A binder for this site on exosome complex component RRP40 has to cover a largely nonpolar surface, formed by helices and neighboring strands, that is interrupted by polar and charged side chains. Burying the greasy parts releases ordered water, but burying a polar group costs energy unless it finds a new partner.

Target sequence: VSPRVARAPLTLCPPLPLQYVPVKGDHVIGIVTAKAGDVFRLDVGGSEPASLSYLAFEGATKRNRPNVQVGDLIYGQFVVANKDMEPEMVCIDSSGKSSGMGIIGQDGFLFKVSLGLIRKLLAPKCEIIQELSQLYPFELVLGMNGRIWVKAKTVQQTLIIVNILEACEYMTAEQRKQALAKLSGN

Starting minibinder: QSEEERNELKVQILFMLLELAMRFPGEEDLRFIIRMYRRARGANVEELREILEELREYEEEKQ

Predicted structure:
């Protein structure tokens, strides 16, 4: 039920869960759903799949194609994102370098959180990231489509990080610090 | 009200999963934890109560 919208006499359906709407320049985590010739189709959590050319990878040529399979996770950015055109992604920056984009491993844990949390985690010197880094080294990929990919040295460590990040949706900063202090005291 | 209760249950479940992950690092334990984590993500209040009870039982059995 929408708490701030005046309820018109008409019965309104609850809004569908928010789908991601591609925005040019957004970095997202996509899942490859199809290969069609020179183009990959990616599920990015939006209303339609995004396209990604095999040439949109660092060093790619017709003779040196990226090894992309259905089910792979891709970190990339949108270069076309509007209502009139199919969304288009690349895994290279304007100078042709990957800059951390591309195929990401299958050995991490993928999950989804609110965009608010993503923006908080992306902030410079994010306190949550600094606190977690004191526990374990880990790899982190943050997508503007709400997807997070995490990999620490072990599954145990990965799950600890995942649980803390997920709990940040519901905890105050004080509650988070108390939880982290308890973990460190072991 | 119902959303507030759901969030409280989610916090309890996530803290229990965190504690179980710390205490019981076996492969079977971690698979159980992953399964329960995934179950909780889409769960309503009644399902969350069931999950919480299952976690309590699991913890008791592990002693």
């Amino acid at each position: 039920v929408s708490p701030r919208v005046a309820r018109a006499p008409l019965t309104l359906c609850p809004p569908l869960p928010l789908q991601y709407v591609p925005v040019k320049g957004d970095h997202v985590i996509g899942i490859v759903t199809a290969k069609a010739g020179d183009v990959f189709r990616l599920d990015v959590g939006g209303s339609e799949p995004a396209s990604l050319s095999y040439l949109a990878f660092e060093g790619a040529t017709k003779r040196n194609r990226p090894n992309v399979q259905v089910g792979d996770l891709i970190y990339g950015q949108f270069v076309v994102a509007n209502k009139d055109m199919e969304p288009e992604m690349v895994c290279i920056d304007s100078s042709g370098k990957s800059s951390g984009m591309g195929i990401i491993g299958q050995d991490g844990f993928l999950f989804k959180v609110s965009l608010g949390l993503i923006r908080k985690l992306l902030a410079p010197k994010c306190e949550i990231i600094q606190e977690l880094s004191q526990l374990y080294p880990f790899e982190l990929v943050l997508g503007m489509n709400g997807r997070i990919w995490v990999k620490a040295k072990t599954v145990q460590q990965t799950l600890i990080i995942v649980n803390i990040l997920e709990a940040c949706e519901y905890m105050t900063a004080e509650q988070r610090k108390q939880a982290l202090a308890k973990l460190s005291g072991n | 009200q119902s959303e507030e209760e759901r969030n409280e249950l989610k916090v309890q479940i996530l803290f229990m999963l965190l504690e179980l992950a710390m205490r019981f690092p076996g492969e079977e334990d971690l698979r159980f934890i992953i399964r329960m984590y995934r179950r909780a993500r889409g769960a309503n209040v009644e399902e969350l109560r069931e999950i919480l009870e299952e976690l309590r039982e699991y913890e008791e059995e592990k002693q």

All structures and outcomes here are computed, and no affinity has been measured. Residues numbered up to 63 are the binder's, and those above 100 are the target's.

The starting binder lays its first helix along the target from Tyr170 to Gln156, turns through a loop, and brings its second helix back past Leu159, Phe109 and Glu166. Each variant is built on the best design so far, and its mutations are kept only if it is predicted to improve on that design.

## p.Val11Leu/p.Pro25Ile

Val11, in the first helix, rests on target Tyr170, and Pro25, in the loop, on Gln156. This variant is predicted to leave the binder about as able to bind. Leu11 also reaches Ala167 and Met171, and Ile25 still meets Gln156. Leu18 loses Leu183 and Met22 loses Asn186, so gains and losses may cancel.

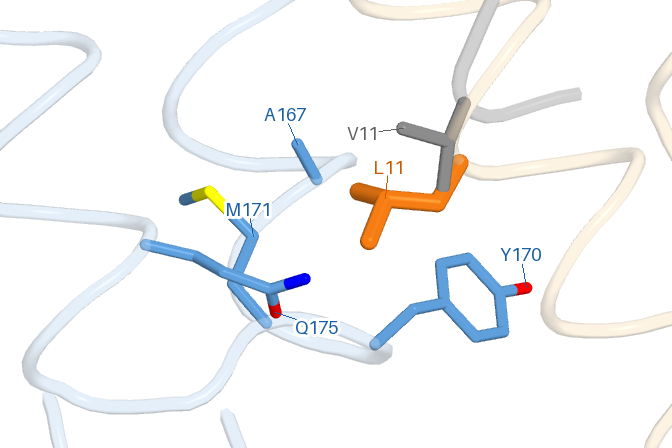
Close-up of p.Val11Leu, with the old side chain gray, the new one orange, and target Ala167, Tyr170, Met171 and Gln175 blue. In every panel, a dashed line is a polar contact in that particular model; the text follows the consensus of the predictions, so the two can differ.

## p.Pro25Gly

Here the loop proline that leans on target Gln156 changes alone. Predicted binding strength is higher than for the starting design, and Gly25 is kept. Glycine only grazes Gln156, but Leu14 gains a backbone hydrogen bond to Asn163, Leu18 reaches Ala179 and Met22 reaches Lys182, while Tyr37 leaves Phe109. Removing proline's rigid ring may let the first helix settle differently.

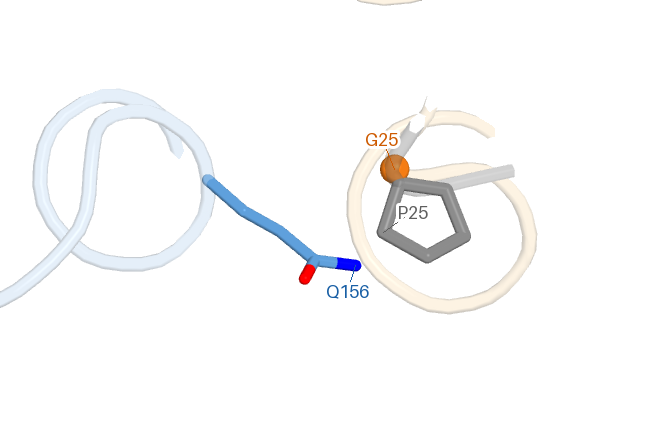
Close-up of p.Pro25Gly beside target Gln156.

## p.Leu30Thr

Leu30, in the second helix, lies against target Val155, Gln156 and Leu159. With threonine there, the modelled binder ends up binding far worse. Thr30 retains only Val155, although Tyr37 regains Phe109. A short, partly polar side chain probably cannot cover the patch that leucine spans.

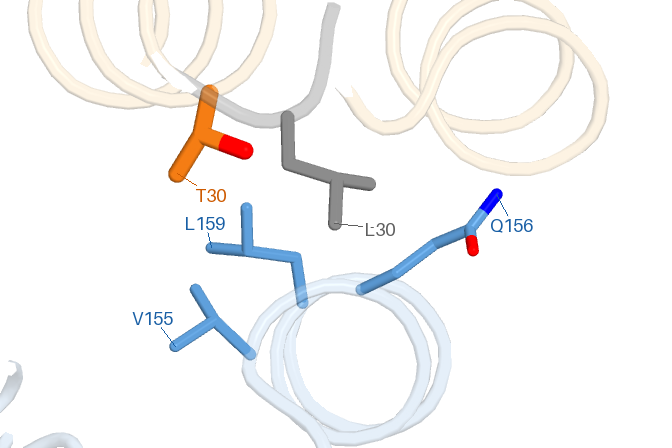
Close-up of p.Leu30Thr with target Val155, Gln156 and Leu159.

## p.Leu18Ile/p.Ala21Val

In the first helix, Leu18 contacts target Ile160, Asn163, Ile164, Ala179 and Leu183, while Ala21 makes a backbone hydrogen bond to Gln156. The predicted effect on binding is strongly unfavorable. The complex cannot be modelled reliably, so there are no new contacts to read. Both replacements branch at the beta carbon, which suits helices poorly, but neither can be blamed individually.

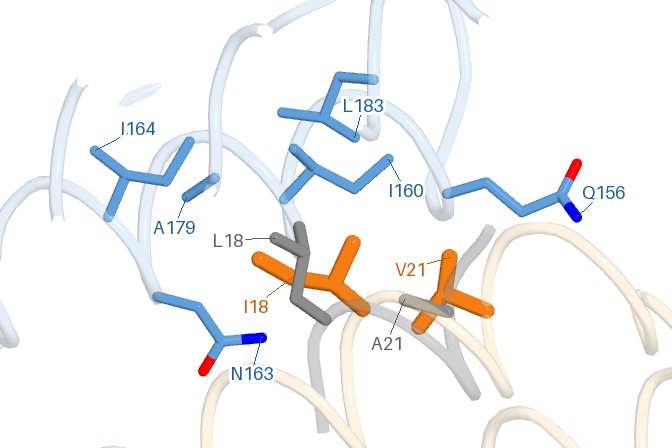
Close-up of p.Leu18Ile/p.Ala21Val with target Gln156, Ile160, Asn163, Ile164, Ala179 and Leu183.

## p.Leu18Ala/p.Arg41Asn

Leu18 again starts from its broad contact around target Ile160 and Ile164. Arg41, in the second helix, now only brushes Lys112 and Glu166. This variant is expected to leave the binder better able to bind, and both mutations are kept.

Ala18 hardly meets the target and Asn41 has no stable partner. However, Phe15 gains Ala167, Leu17 gains Asn163 and Ala21 gains Ile160, while the Leu14 hydrogen bond and the Met22 contact with Lys182 disappear. Less bulk at 18 may let its neighbors approach, though the two mutations are not separated.

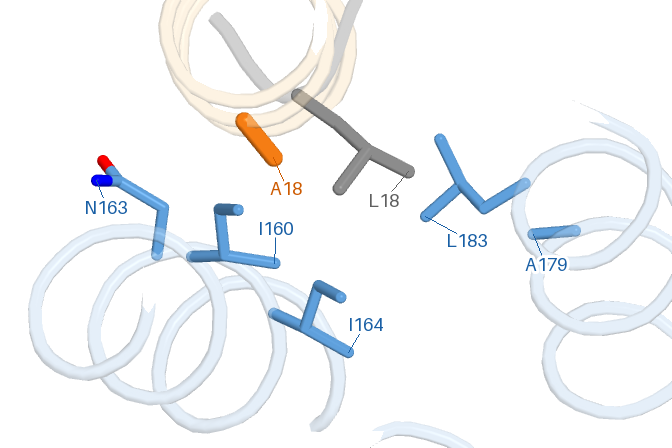
Close-up of p.Leu18Ala with target Ile160, Asn163, Ile164, Ala179 and Leu183.

## p.Met22Val

Met22, late in the first helix, touches target Ile160 and Leu183. Computed binding strength falls below that of the best design so far. Val22 keeps Ile160 but misses Leu183, and new contacts from Ala18 to Leu183 and Tyr37 to Phe111 apparently do not compensate. Valine may be too short, or too awkward in a helix.

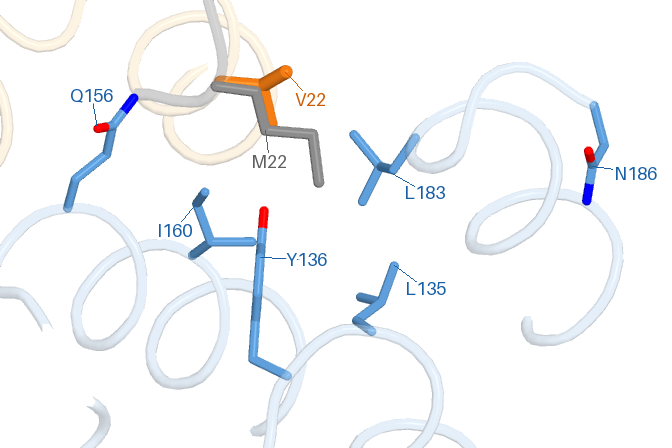
Close-up of p.Met22Val with target Leu135, Tyr136, Gln156, Ile160, Leu183 and Asn186.

## p.Ile33Lys

Ile33, in the second helix, only skims target Leu159 and Asn163. With lysine in its place, the binder is predicted to bind worse. Lys33 finds no lasting partner, and Leu17 loses Asn163. Isoleucine may support the packing of its neighbors in a way that a flexible, charged side chain cannot.

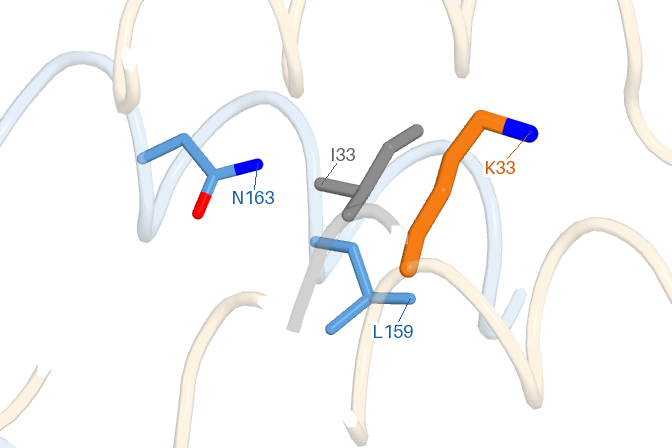
Close-up of p.Ile33Lys with target Leu159 and Asn163.

## p.Ala21Ser/p.Tyr37Ser

Ala21 touches target Ile160 and bonds to Gln156 through its backbone. Tyr37, in the second helix, covers Phe109, Val162 and Glu166 and hydrogen-bonds to that glutamate. The computed effect on binding is very unfavorable. Ser21 preserves alanine's contacts, whereas Ser37 merely grazes Asn163, and Leu17 loses Asn163. Removing tyrosine's ring and hydrogen bond is the likelier cause, though it is not tested alone.

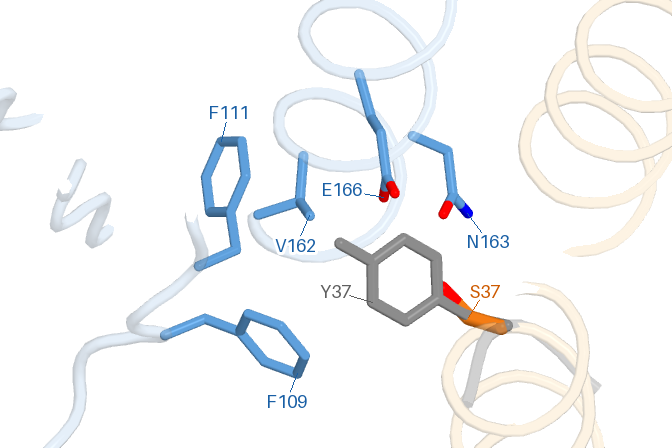
Close-up of p.Tyr37Ser with target Phe109, Phe111, Val162, Asn163 and Glu166.

## p.Met22Gln

Met22 bridges target Ile160 and Leu183. The glutamine variant is predicted to be about as able to bind. Gln22 keeps both contacts, bonds to Gln156 through its own backbone, and hydrogen-bonds to the backbone of Leu183. Its similar reach probably preserves the packing, while the new bonds may only repay the cost of removing water from an amide.

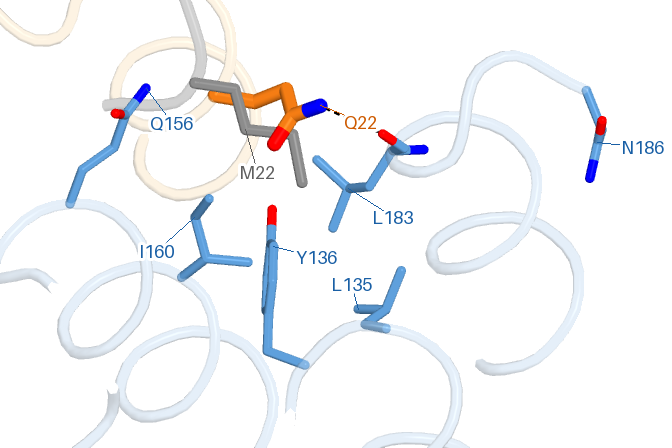
Close-up of p.Met22Gln with target Leu135, Tyr136, Gln156, Ile160, Leu183 and Asn186.

## p.Ala21Tyr/p.Gly25Thr

Ala21 sits against target Gln156 and Ile160, and Gly25 lightly touches Gln156. Predicted binding strength is far lower than for the best design so far. Tyr21 keeps alanine's contacts and adds Leu159, while Thr25 stays marginal. Leu30 loses Gln156 and Leu159, and Leu17 loses Asn163. The large ring may displace Leu30, although the loop mutation could contribute.

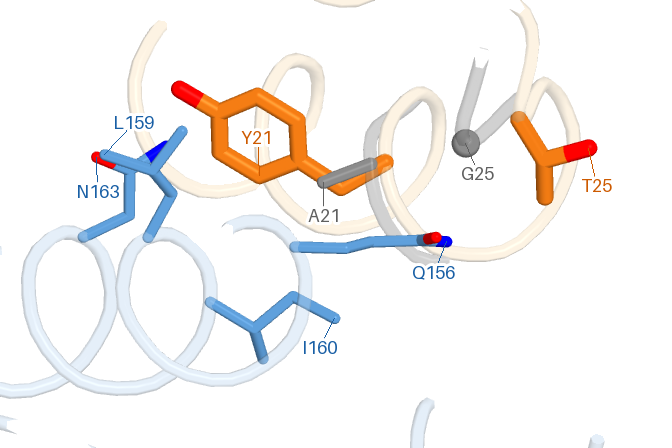
Close-up of p.Ala21Tyr/p.Gly25Thr with target Gln156, Leu159, Ile160 and Asn163.

## p.Glu19Phe/p.Met22Leu

Glu19, in the first helix, shares target Leu183 with Met22, which also touches Ile160. The modelled binder ends up binding about as well as before. Phe19 covers Lys182 and Leu183, and Tyr37 gains Phe111. Leu22 keeps methionine's partners, adding Asn186 and a backbone hydrogen bond to Gln156. Leucine seems long enough here, but the contacts do not explain why the additions bring no gain.

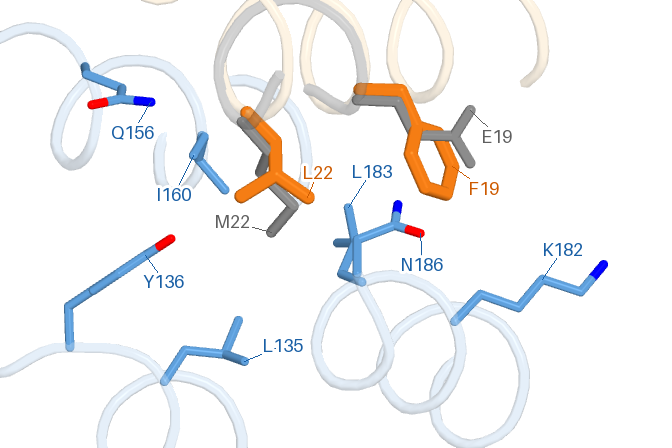
Close-up of p.Glu19Phe/p.Met22Leu with target Leu135, Tyr136, Gln156, Ile160, Lys182, Leu183 and Asn186.

## p.Leu17Phe/p.Ala18Leu

In the first helix, Leu17 rests on target Asn163, and Ala18 is just within reach of Ile160, Asn163 and Ile164. The expected effect on binding is unfavorable. Phe17 keeps Asn163, Leu18 contacts Ile160, Ile164 and Ala179, and Glu19 forms a salt bridge with Lys182. Yet Phe15 loses Ala167 and Ala21 loses Ile160, contacts that arrived with Ala18. This fits the idea that bulk at 18 holds the helix away, though Phe17 may share responsibility.

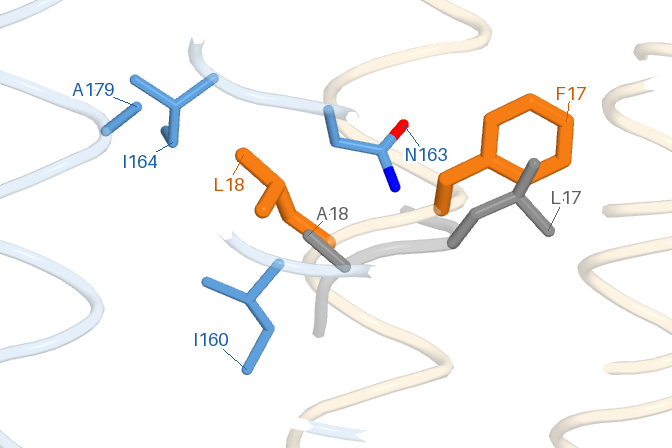
Close-up of p.Leu17Phe/p.Ala18Leu with target Ile160, Asn163, Ile164 and Ala179.

## p.Leu14Met

Leu14, midway along the first helix, lies on target Asn163, Glu166 and Ala167. Methionine is predicted to leave the binder about equally able to bind. Met14 keeps Glu166 and Ala167 but lets go of Asn163. A flexible nonpolar chain of similar size seems an adequate substitute.

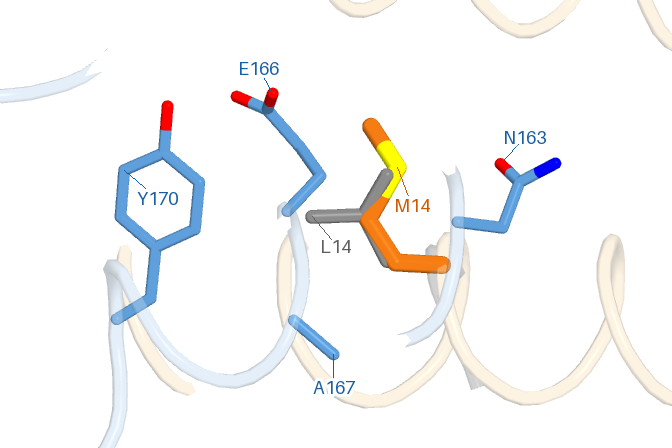
Close-up of p.Leu14Met with target Asn163, Glu166, Ala167 and Tyr170.

## p.Leu14Phe

The same leucine, over target Asn163, Glu166 and Ala167, now becomes aromatic. Computed binding strength rises above that of the best design so far, and Phe14 is kept. It touches the same residues, while Phe15 loses Ala167 and Met171, so the contacts alone do not explain the gain. A flat, rigid ring may cover this surface more closely than leucine or methionine.

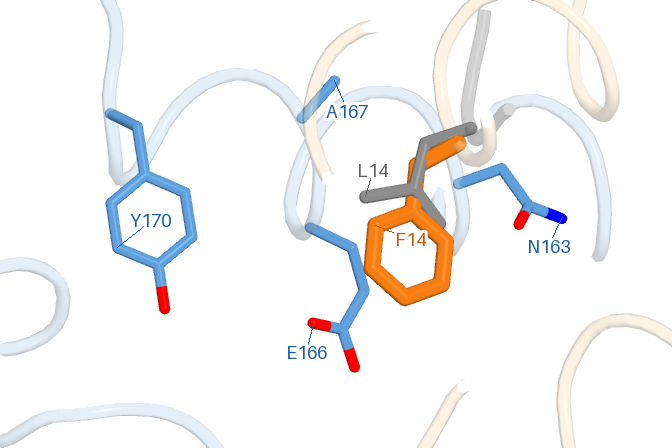
Close-up of p.Leu14Phe with target Asn163, Glu166, Ala167 and Tyr170.

## p.Ala21Asn/p.Ile34Asn

Ala21 meets target Gln156 and Ile160, and Ile34, in the second helix, lies on Leu159. With both changed to asparagine, the binder is predicted to bind about as well as before. Asn21 retains alanine's contacts and adds a hydrogen bond to the Gln156 backbone. Asn34 leaves Leu159 and only brushes Phe109. A gain may offset a loss, or both mutations may matter little.

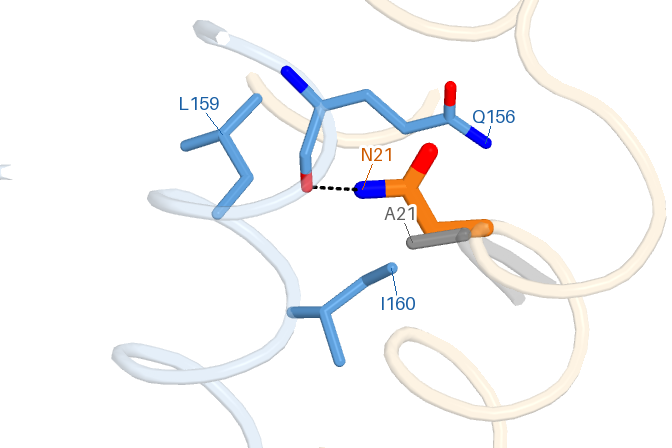
Close-up of p.Ala21Asn with target Gln156, Leu159 and Ile160.

## p.Arg38Tyr/p.Asn41Lys

In the second helix, Arg38 has no persistent target contact, and Asn41 only grazes target Glu166. The predicted effect on binding is favorable, and both mutations are kept. Tyr38 lies against Phe109. Lys41 runs along Glu166, forms a salt bridge with it, and hydrogen-bonds to the Lys112 backbone. Aromatic packing and charge pairing could each help, apparently outweighing the loss of Leu183 by Phe15 and Met22.

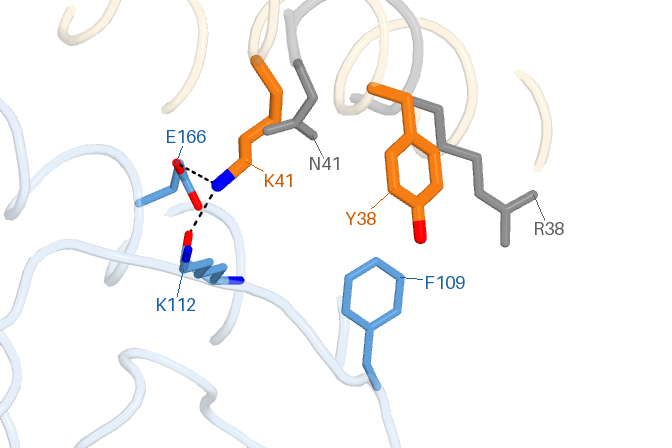
Close-up of p.Arg38Tyr/p.Asn41Lys with target Phe109, Lys112 and Glu166.

## p.Glu19Asp/p.Gly25His

Glu19 now has no regular target partner, and Gly25 is just touching target Gln156. This variant is expected to leave the binder about as able to bind. Asp19 also stays clear of the target, while His25 rests on Gln156. The loop evidently can accommodate a side chain, so glycine's earlier advantage may owe more to replacing proline than to being small.

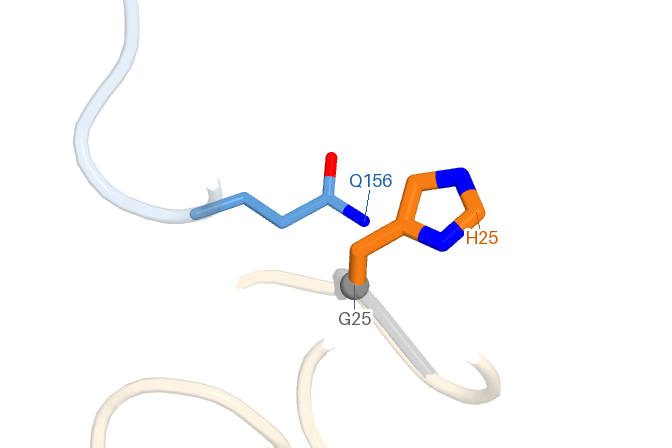
Close-up of p.Gly25His beside target Gln156.

## What this target wants

The best design overall carries p.Leu14Phe/p.Leu18Ala/p.Pro25Gly/p.Arg38Tyr/p.Arg41Lys. It has a confidently modelled interface and is predicted to bind far better than the start.

Final sequence: QSEEERNELKVQIFFMLAELAMRFGGEEDLRFIIRMYYRAKGANVEELREILEELREYEEEKQ

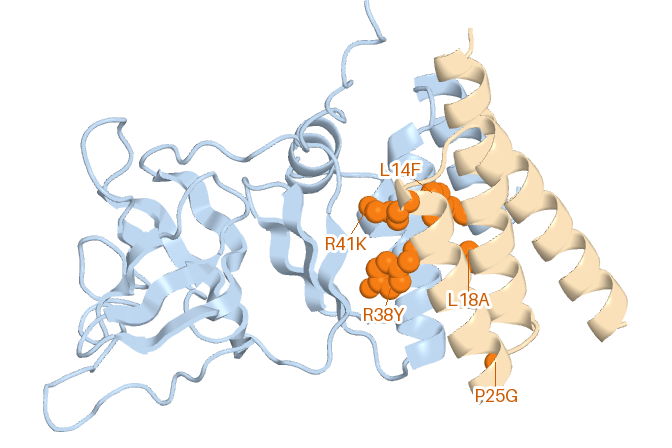
The whole final complex, with the target pale blue, the binder pale orange, and side chains that differ from the start shown as orange spheres.

Along the binder's first helix, the predictions favor phenylalanine at 14, over target Glu166, Ala167 and Tyr170. Asn7, Lys10 and Val11 also cover Tyr170, and Phe15 covers Ala167, Met171 and Ala179. Alanine appears to suit 18, though it is never tested alone. Near target Ile160, position 21 accepts alanine or asparagine, and 22 accepts methionine, glutamine or leucine. Glycine is preferred to proline in the loop at 25.

Along the second helix, they favor leucine at 30 against target Val155, Gln156 and Leu159, supported by isoleucine at 33. Tyr37 spans target Phe109, Val162 and Glu166. Tyrosine at 38 and lysine at 41, favored as a pair, supply a ring for Phe109 and a positive charge for Glu166.

The predictions argue against valine at 22, threonine at 30 and lysine at 33. Less certainly, because the mutations come in pairs, they disfavor shrinking Tyr37, adding bulk at 17 and 18, and placing valine or tyrosine at 21. Extra contacts seem worth little when they pull neighboring residues off the target.